Interviewer: The binder covers a mostly helical, partly hydrophobic surface on a bacterial DUF126 domain-containing protein, reaching onto neighbouring strands.

The target sequence is: MMKAKVLFAAQAEGEVMVLDDWLSFGGGLDPESGLISDQSHPQVNCSITGKILVLPGVRGSAGSPSTLAESLRLRTGPGAVILLEAETSSLAAAFVAKELYQIRIPVLLMTKIDYDGMRNGQLVRIEESGSIVRLQS

The starting binder, an 86-residue minibinder, is: SDDFNDDDIEEIEKMLDSLSKELPPNKKLVKAAKKIFKKAVKKKPSKKKLKKLKKVLKEPDSFDSPEEFFDKLFTIIASMKLNDLN

A model of the two together, with the target as the first chain:
């Protein structure tokens, strides 16, 4: 069991997806499909829908909170966002989705030690406290 | 001892009120920005962040689209929420 720093509190449950590179939501996520659309991203055409998304950071100048929030409205977006480096666009999207659509996803910040322990395919539950519980035996 | 920031906060609130009048199709987004800003000012944001927000609010037409304007607006406001963790 680990506990991440909470930037936006919510509950989530889902399969961990660890991204191999930074992501820009504005140019790198298709909100209609939930697919990574950045042709230079190592996981292009992979779905983030419902995933506990674990990524090193979001590109600030190309991070688009409106794109992430739209993906949440369309139900194609991630179930949670876990960051190694703090940034504001995911947090802004979480605020917008809550205020406009009554959809809440957790946005968390991890230390590098805990981040390096996250594995693709892990089924986890995130609590509002920032506790992350493995669900597989 | 942060009384001078109250003038900036009041000015920003007036700008957001005026924006509701000028952008009727985006009324829900302006209301969301006002609500989030009211919560963010409880974290006593820096004068630098308040000035940056005022600059964005003075020239909404300088952005390529309303989506880009609101993306910038919400990003600045969200950064104020992180200020309190220092």
């Amino acid at each position: 069991m680990m506990k991440a720093k909470v930037l936006f509190a919510a509950q989530a449950e889902g399969e961990v997806m660890v991204l191999d590179d930074w992501l820009s939501f504005g140019g790198g996520l298709d909100p209609e499909s939930g697919l990574i659309s950045d042709q230079s991203h190592p996981q292009v055409n992979c779905s983030i829908t419902g995933k506990i998304l674990v990524l090193p950071g979001v590109r600030g100048s190309a991070g688009s909170p409106s794109t992430l929030a739209e993906s949440l409205r369309l139900r194609t977006g991630p179930g949670a966002v876990i960051l190694l480096e703090a940034e504001t666009s995911s947090l802004a999207a979480a605020f917008v989705a809550k205020e406009l659509y009554q959809i809440r996803i957790p946005v968390l910040l991890m230390t590098k030690i805990d981040y390096d322990g996250m594995r693709n395919g892990q089924l986890v539950r995130i609590e509002e406290s920032g506790s992350i519980v493995r669900l597989q035996s | 001892s942060d009384d001078f920031n109250d003038d900036d906060i009041e000015e920003i609130e007036k700008m957001l009120d005026s924006l509701s009048k000028e952008l009727p199709p985006n009324k829900k987004l302006v209301k969301a920005a006002k609500k989030i800003f009211k919560k963010a000012v409880k974290k006593k944001p820096s004068k630098k962040k308040l000035k940056k927000l005022k600059k964005v609010l003075k020239e909404p037409d300088s952005f390529d689209s309303p989506e880009e304007f609101f993306d910038k607006l919400f990003t600045i406001i969200a950064s104020m929420k992180l200020n309190d963790l220092n």

How do they meet?

Designer: Binder helix 2 lies against target F95, E99 and L100, while helix 4 runs from target S64, P65 and S66 across to L7. These structures and all the binding outcomes are computed, not measured.

Interviewer: The first design mutates the binder with A32P, K35R and A78R. What do the original residues touch?

Designer: A32 sits against target E99 and L100, K35 forms a salt bridge with E99, and A78 meets L91, A92 and F95. The result is a large predicted loss, with no reliable bound arrangement. Proline may disrupt helix 2, and arginine is probably too bulky and charged for the hydrophobic site at 78.

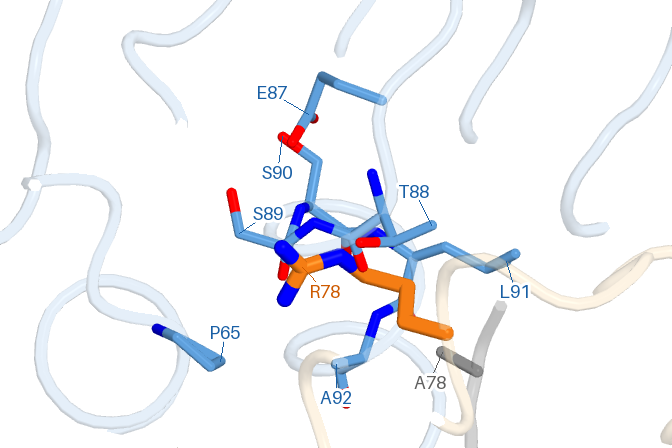
A78R is overlaid on the earlier pose near target T88, L91 and A92, with the old side chain gray, the new one orange and target residues blue. Throughout, dashed lines are the polar contacts of just the one model drawn; some don't hold up in repeat predictions, and the text doesn't count them.

Interviewer: What about T75K and K81M, in helix 4?

Designer: T75 only grazes target P65, T88, S89 and A92, and K81 rests on F95. Predicted affinity rises, making this the current lead. K75 lies against target P65 and T88 and hydrogen bonds to the G60 backbone. M81 keeps the F95 contact, though A78 loses its own. Lysine's reach may help at 75, and an uncharged chain may suit the aromatic ring, but their contributions can't be separated.

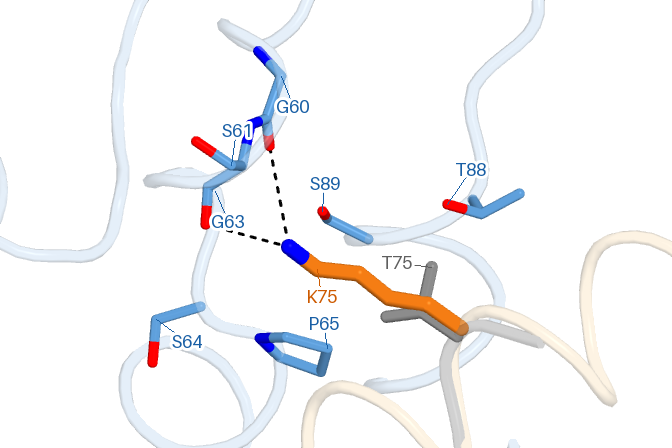
T75K is shown with target G60, P65 and T88.

Interviewer: And I36Q with F74V?

Designer: I36 contacts target F95 and E99, and F74 contacts V96. This design is predicted to bind far more weakly. Q36 makes no lasting contact, and V74 meets target P65 and A92 instead. A polar residue at 36 and a smaller one at 74 probably strip away hydrophobic packing.

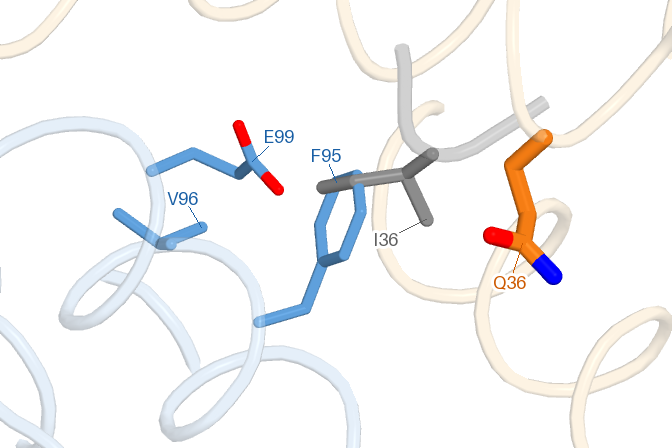
I36Q is shown with target F95, V96 and E99.

Interviewer: Take L29Y, K35L and I36L, all in helix 2.

Designer: L29 touches target L100, K35 pairs with E99, and I36 meets F95 and E99. Predicted binding is reduced. Y29 has no steady contact, and both leucines rest on target F95. Binder K28 picks up L100 and K39 picks up F95, while M81 loses F95. Neither K35 nor K39 now supplies a salt bridge to target E99, which may outweigh the new packing.

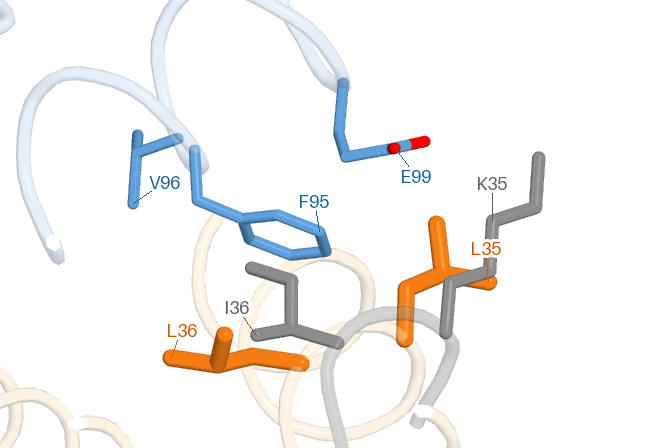
I36L and K35L are shown with target F95, V96 and E99.

Interviewer: How do D71Y and F74M fare?

Designer: D71 hydrogen bonds to target S64 and S66 and lies against P65, while F74 meets V96. Predicted affinity falls sharply. Y71 touches target P65, S66, A69 and V96 without those hydrogen bonds, M74 shifts to F95, and binder K39 loses its salt bridge. The serines probably prefer a compact polar partner, though losing the ring at 74 may also matter.

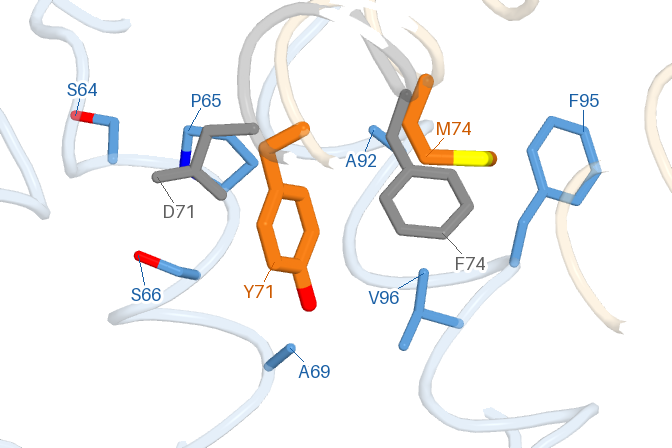
D71Y and F74M are shown with target S64, P65, S66, F95 and V96.

Interviewer: What happens with L29E, I36V and A78V?

Designer: L29 contacts target L100, I36 contacts F95 and E99, and A78 contacts T88, L91 and A92. There is a predicted gain, so all three join T75K and K81M in the current lead. E29 still touches target L100, V36 keeps only F95, and V78 adds F95 to alanine's contacts. Valine may fill that hydrophobic site better, although no mutation is isolated. The salt bridge from binder K39 to target E99 disappears, so it seems dispensable.

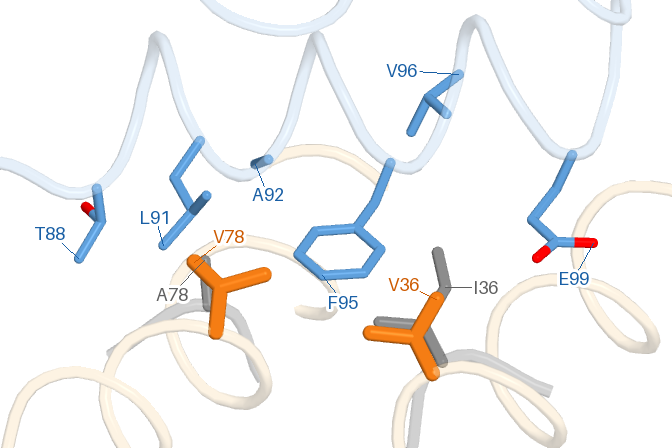
A78V and I36V are shown with target T88, L91, A92, F95 and E99.

Interviewer: Consider N83P and L85V, near the binder's C-terminus.

Designer: N83 has no steady target contact, and L85, in a loop, touches target K5 and L109. Predicted binding is essentially unchanged, so the current lead stays. P83 also makes no contact, V85 moves to target A86 and T88, and binder A32 gains L100. The tail seems able to settle in more than one way.

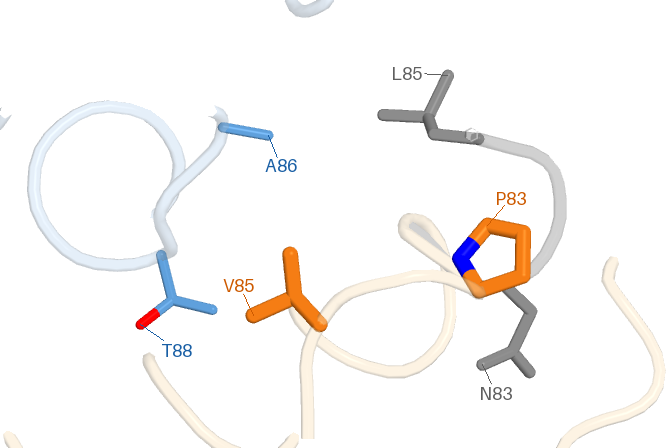
L85V and N83P are shown with target A86 and T88, the old binder overlaid on the new pose.

Interviewer: And K14D in helix 1, with D64E in a loop?

Designer: Neither original residue holds a contact with the target. Predicted affinity stays about level. The replacements make none either, which likely explains why even a charge reversal passes unnoticed.

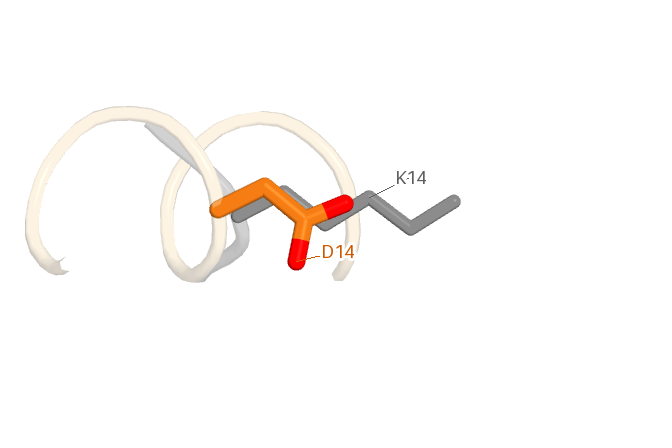
K14D is shown, with no target residue close enough to draw.

Interviewer: What do K54I, L82I and L85V do?

Designer: K54, in helix 3, is off the interface. L82 meets target L7, E87 and L91, and L85 meets K5 and L109. There is no clear predicted gain or loss. I54 remains uninvolved, I82 only brushes its neighbours, and V85 just grazes target A86. Close packing along this edge appears to contribute little.

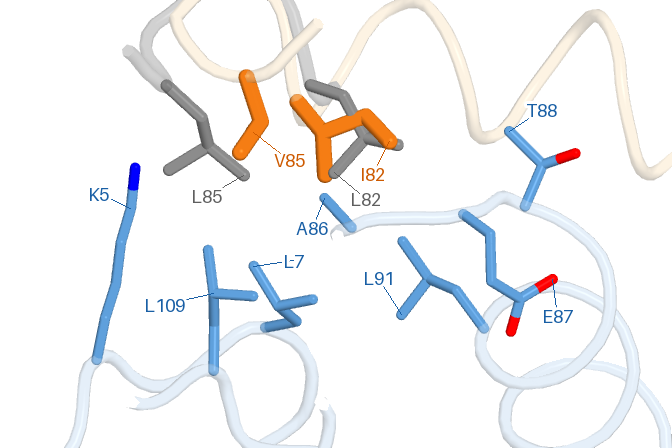
L82I and L85V are shown with target K5, L7, A86, E87, L91 and L109.

Interviewer: How about K39E and L57I?

Designer: K39 now only skims target F95, and L57, in helix 3, has no steady target contact. The design is predicted to bind about as tightly as the current lead. Neither new residue engages the target, and binder L82 slips off L7. With its salt bridge already gone, K39 probably has little to lose.

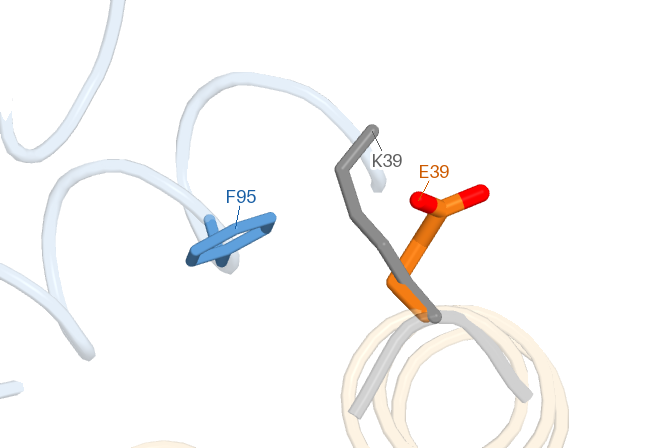
K39E is shown with target F95.

Interviewer: What follows from D71N and S79V?

Designer: D71 lies against target P65 and hydrogen bonds to the side chain and backbone of S66, while S79 grazes T88. The pair is predicted to weaken binding greatly. Yet N71 keeps the same contacts and V79 still grazes target T88, so the contacts don't explain it. Charged aspartate may accept stronger hydrogen bonds, or valine may sit poorly at 79.

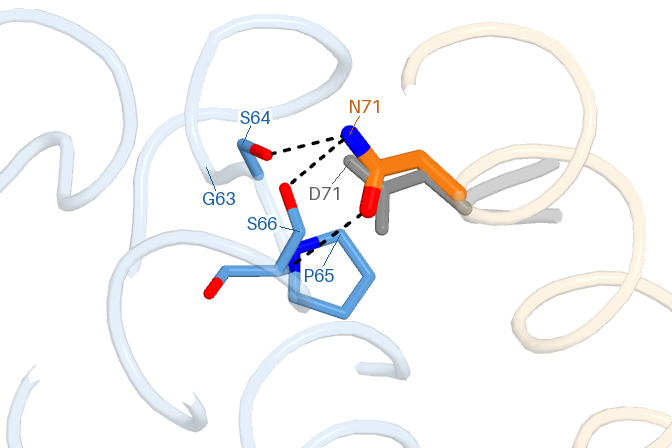
D71N is shown with target S64, P65 and S66.

Interviewer: Back in helix 2, what of E29A, K35Q and K39R?

Designer: E29 touches target L100, K35 forms the salt bridge to E99, and K39 skims F95. Predicted binding is much reduced. A29 hardly reaches target L100, Q35 touches E99 without a salt bridge, and R39 rests on F95. Losing the charge pair is a plausible cause, alongside thinner packing at 29.

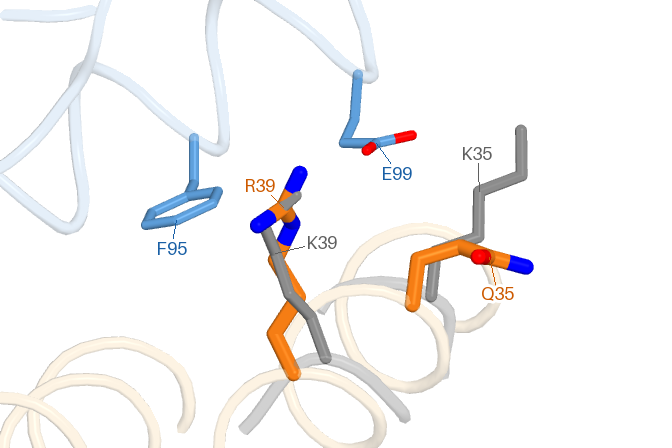
K39R and K35Q are shown with target F95 and E99.

Interviewer: And K35Y with V78A?

Designer: K35 pairs with target E99, and V78 contacts T88, L91, A92 and F95. Here predicted affinity falls steeply. Y35 lies against target E99 but has no positive charge to offer, and A78 no longer reaches F95. Both losses could matter, and the second fits the idea that valine fills its site better.

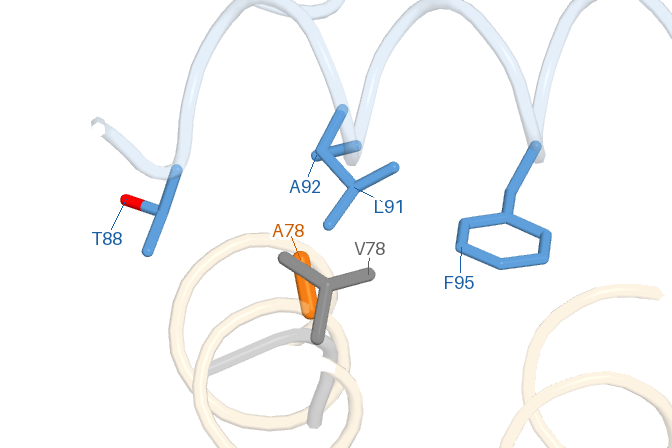
V78A is shown with target T88, L91, A92 and F95.

Interviewer: What about P60V, F74A and L85I?

Designer: P60 is a loop residue off the interface, F74 meets target V96, and L85 meets K5 and L109. They bring a large predicted loss. V60 makes no contact, A74 scarcely touches target A92, and I85 shifts to A86 and E87. Binder D84 gains a salt bridge to target K5 and A32 gains L100, while L82 loses L7. Since the tail tolerates other changes, I suspect the missing phenylalanine most, though removing proline could affect the fold.

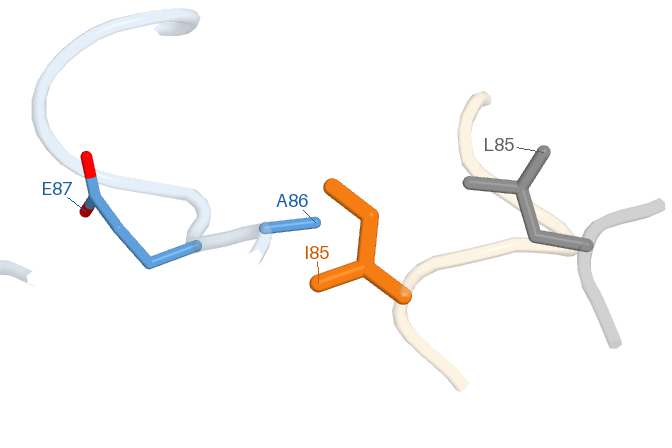
L85I is shown with target A86 and E87, the old binder overlaid on the new pose.

Interviewer: How do K75L and M81Q compare with the current lead?

Designer: In that model K75 lies against target P65 and T88, without the earlier G60 hydrogen bond, and M81 rests on F95. The new design is predicted to bind much more weakly. L75 keeps both contacts and adds target S89, while Q81 only brushes L91 and F95. Glutamine probably suits the aromatic ring poorly, and leucine lacks a charged tip for the polar surroundings at 75.

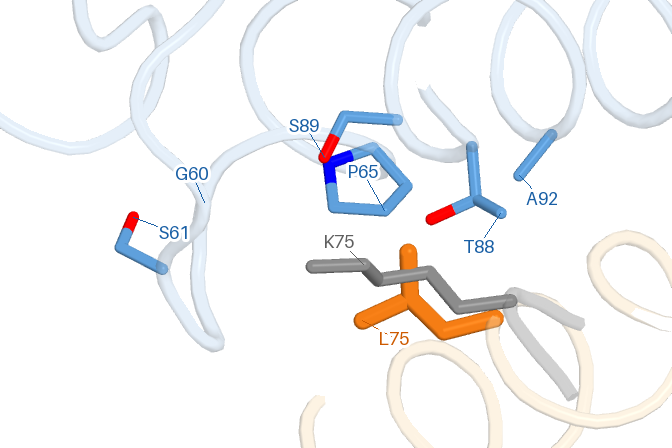
K75L is shown with target G60, P65, T88 and S89.

Interviewer: And D3E near the N-terminus, with V41A in helix 2?

Designer: Neither D3 nor V41 engages the target. Predicted binding holds steady. The replacements also stay clear, and binder L82 again loses target L7, suggesting that contact is minor.

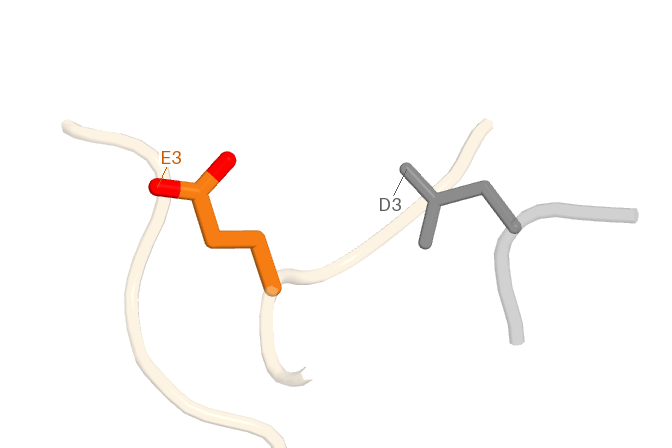
D3E is shown with the old binder overlaid on the new pose and no target residue close enough to draw.

Interviewer: What do E67Q and M81L change?

Designer: E67, in helix 4, touches target S66, and M81 touches F95. Predicted affinity is about the same. Q67 adds a hydrogen bond to target S66 with no evident benefit, and L81 keeps F95. Leucine seems an adequate hydrophobic substitute for methionine.

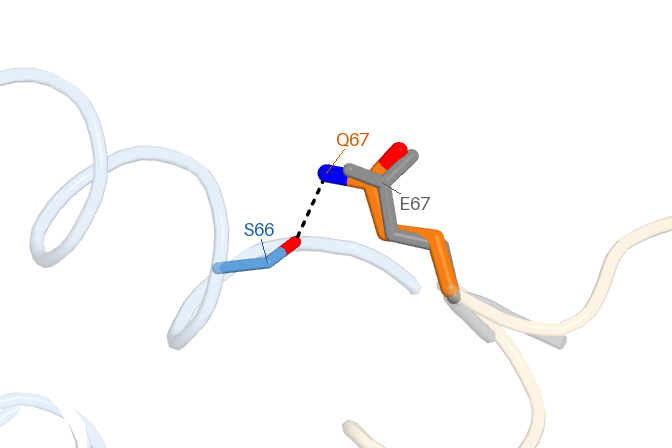
E67Q is shown with target S66.

Interviewer: Which design comes out best overall?

Designer: The one carrying L29E, I36V, T75K, A78V and K81M. It is predicted to bind far more tightly than the start, with a confidently modelled interface.

Its sequence is: SDDFNDDDIEEIEKMLDSLSKELPPNKKEVKAAKKVFKKAVKKKPSKKKLKKLKKVLKEPDSFDSPEEFFDKLFKIIVSMMLNDLN

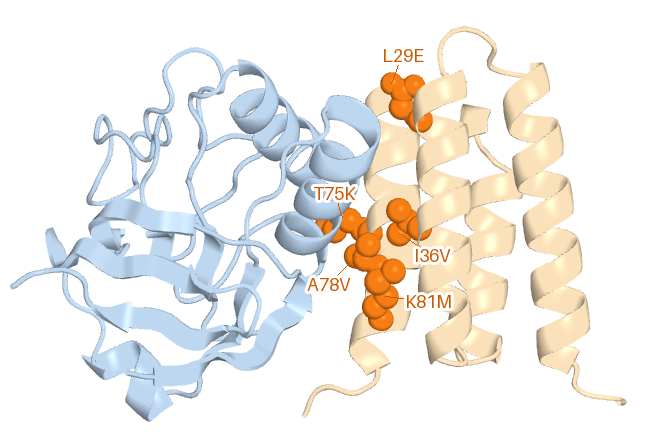
The whole final complex is shown with the target pale blue, the binder pale orange and the side chains that differ from the start as orange spheres.

Interviewer: So what does this target want from a binder?

Designer: The predictions favor hydrophobic packing on target L91, A92, F95 and V96, using valine at binder positions 36 and 78, phenylalanine at 74, and methionine or leucine at 81. Around that patch, they favor binder K35 pairing with target E99, D71 hydrogen bonding to S66, K75 reaching P65 and T88, and E29 lying against L100. The binder's tail and the tested positions away from the interface are mostly forgiving.

They argue against removing the charge at 35 or 71, shrinking F74, putting glutamine against target F95, and introducing proline at 32 or arginine at 78. Because the mutations come in groups, each preference is an inference.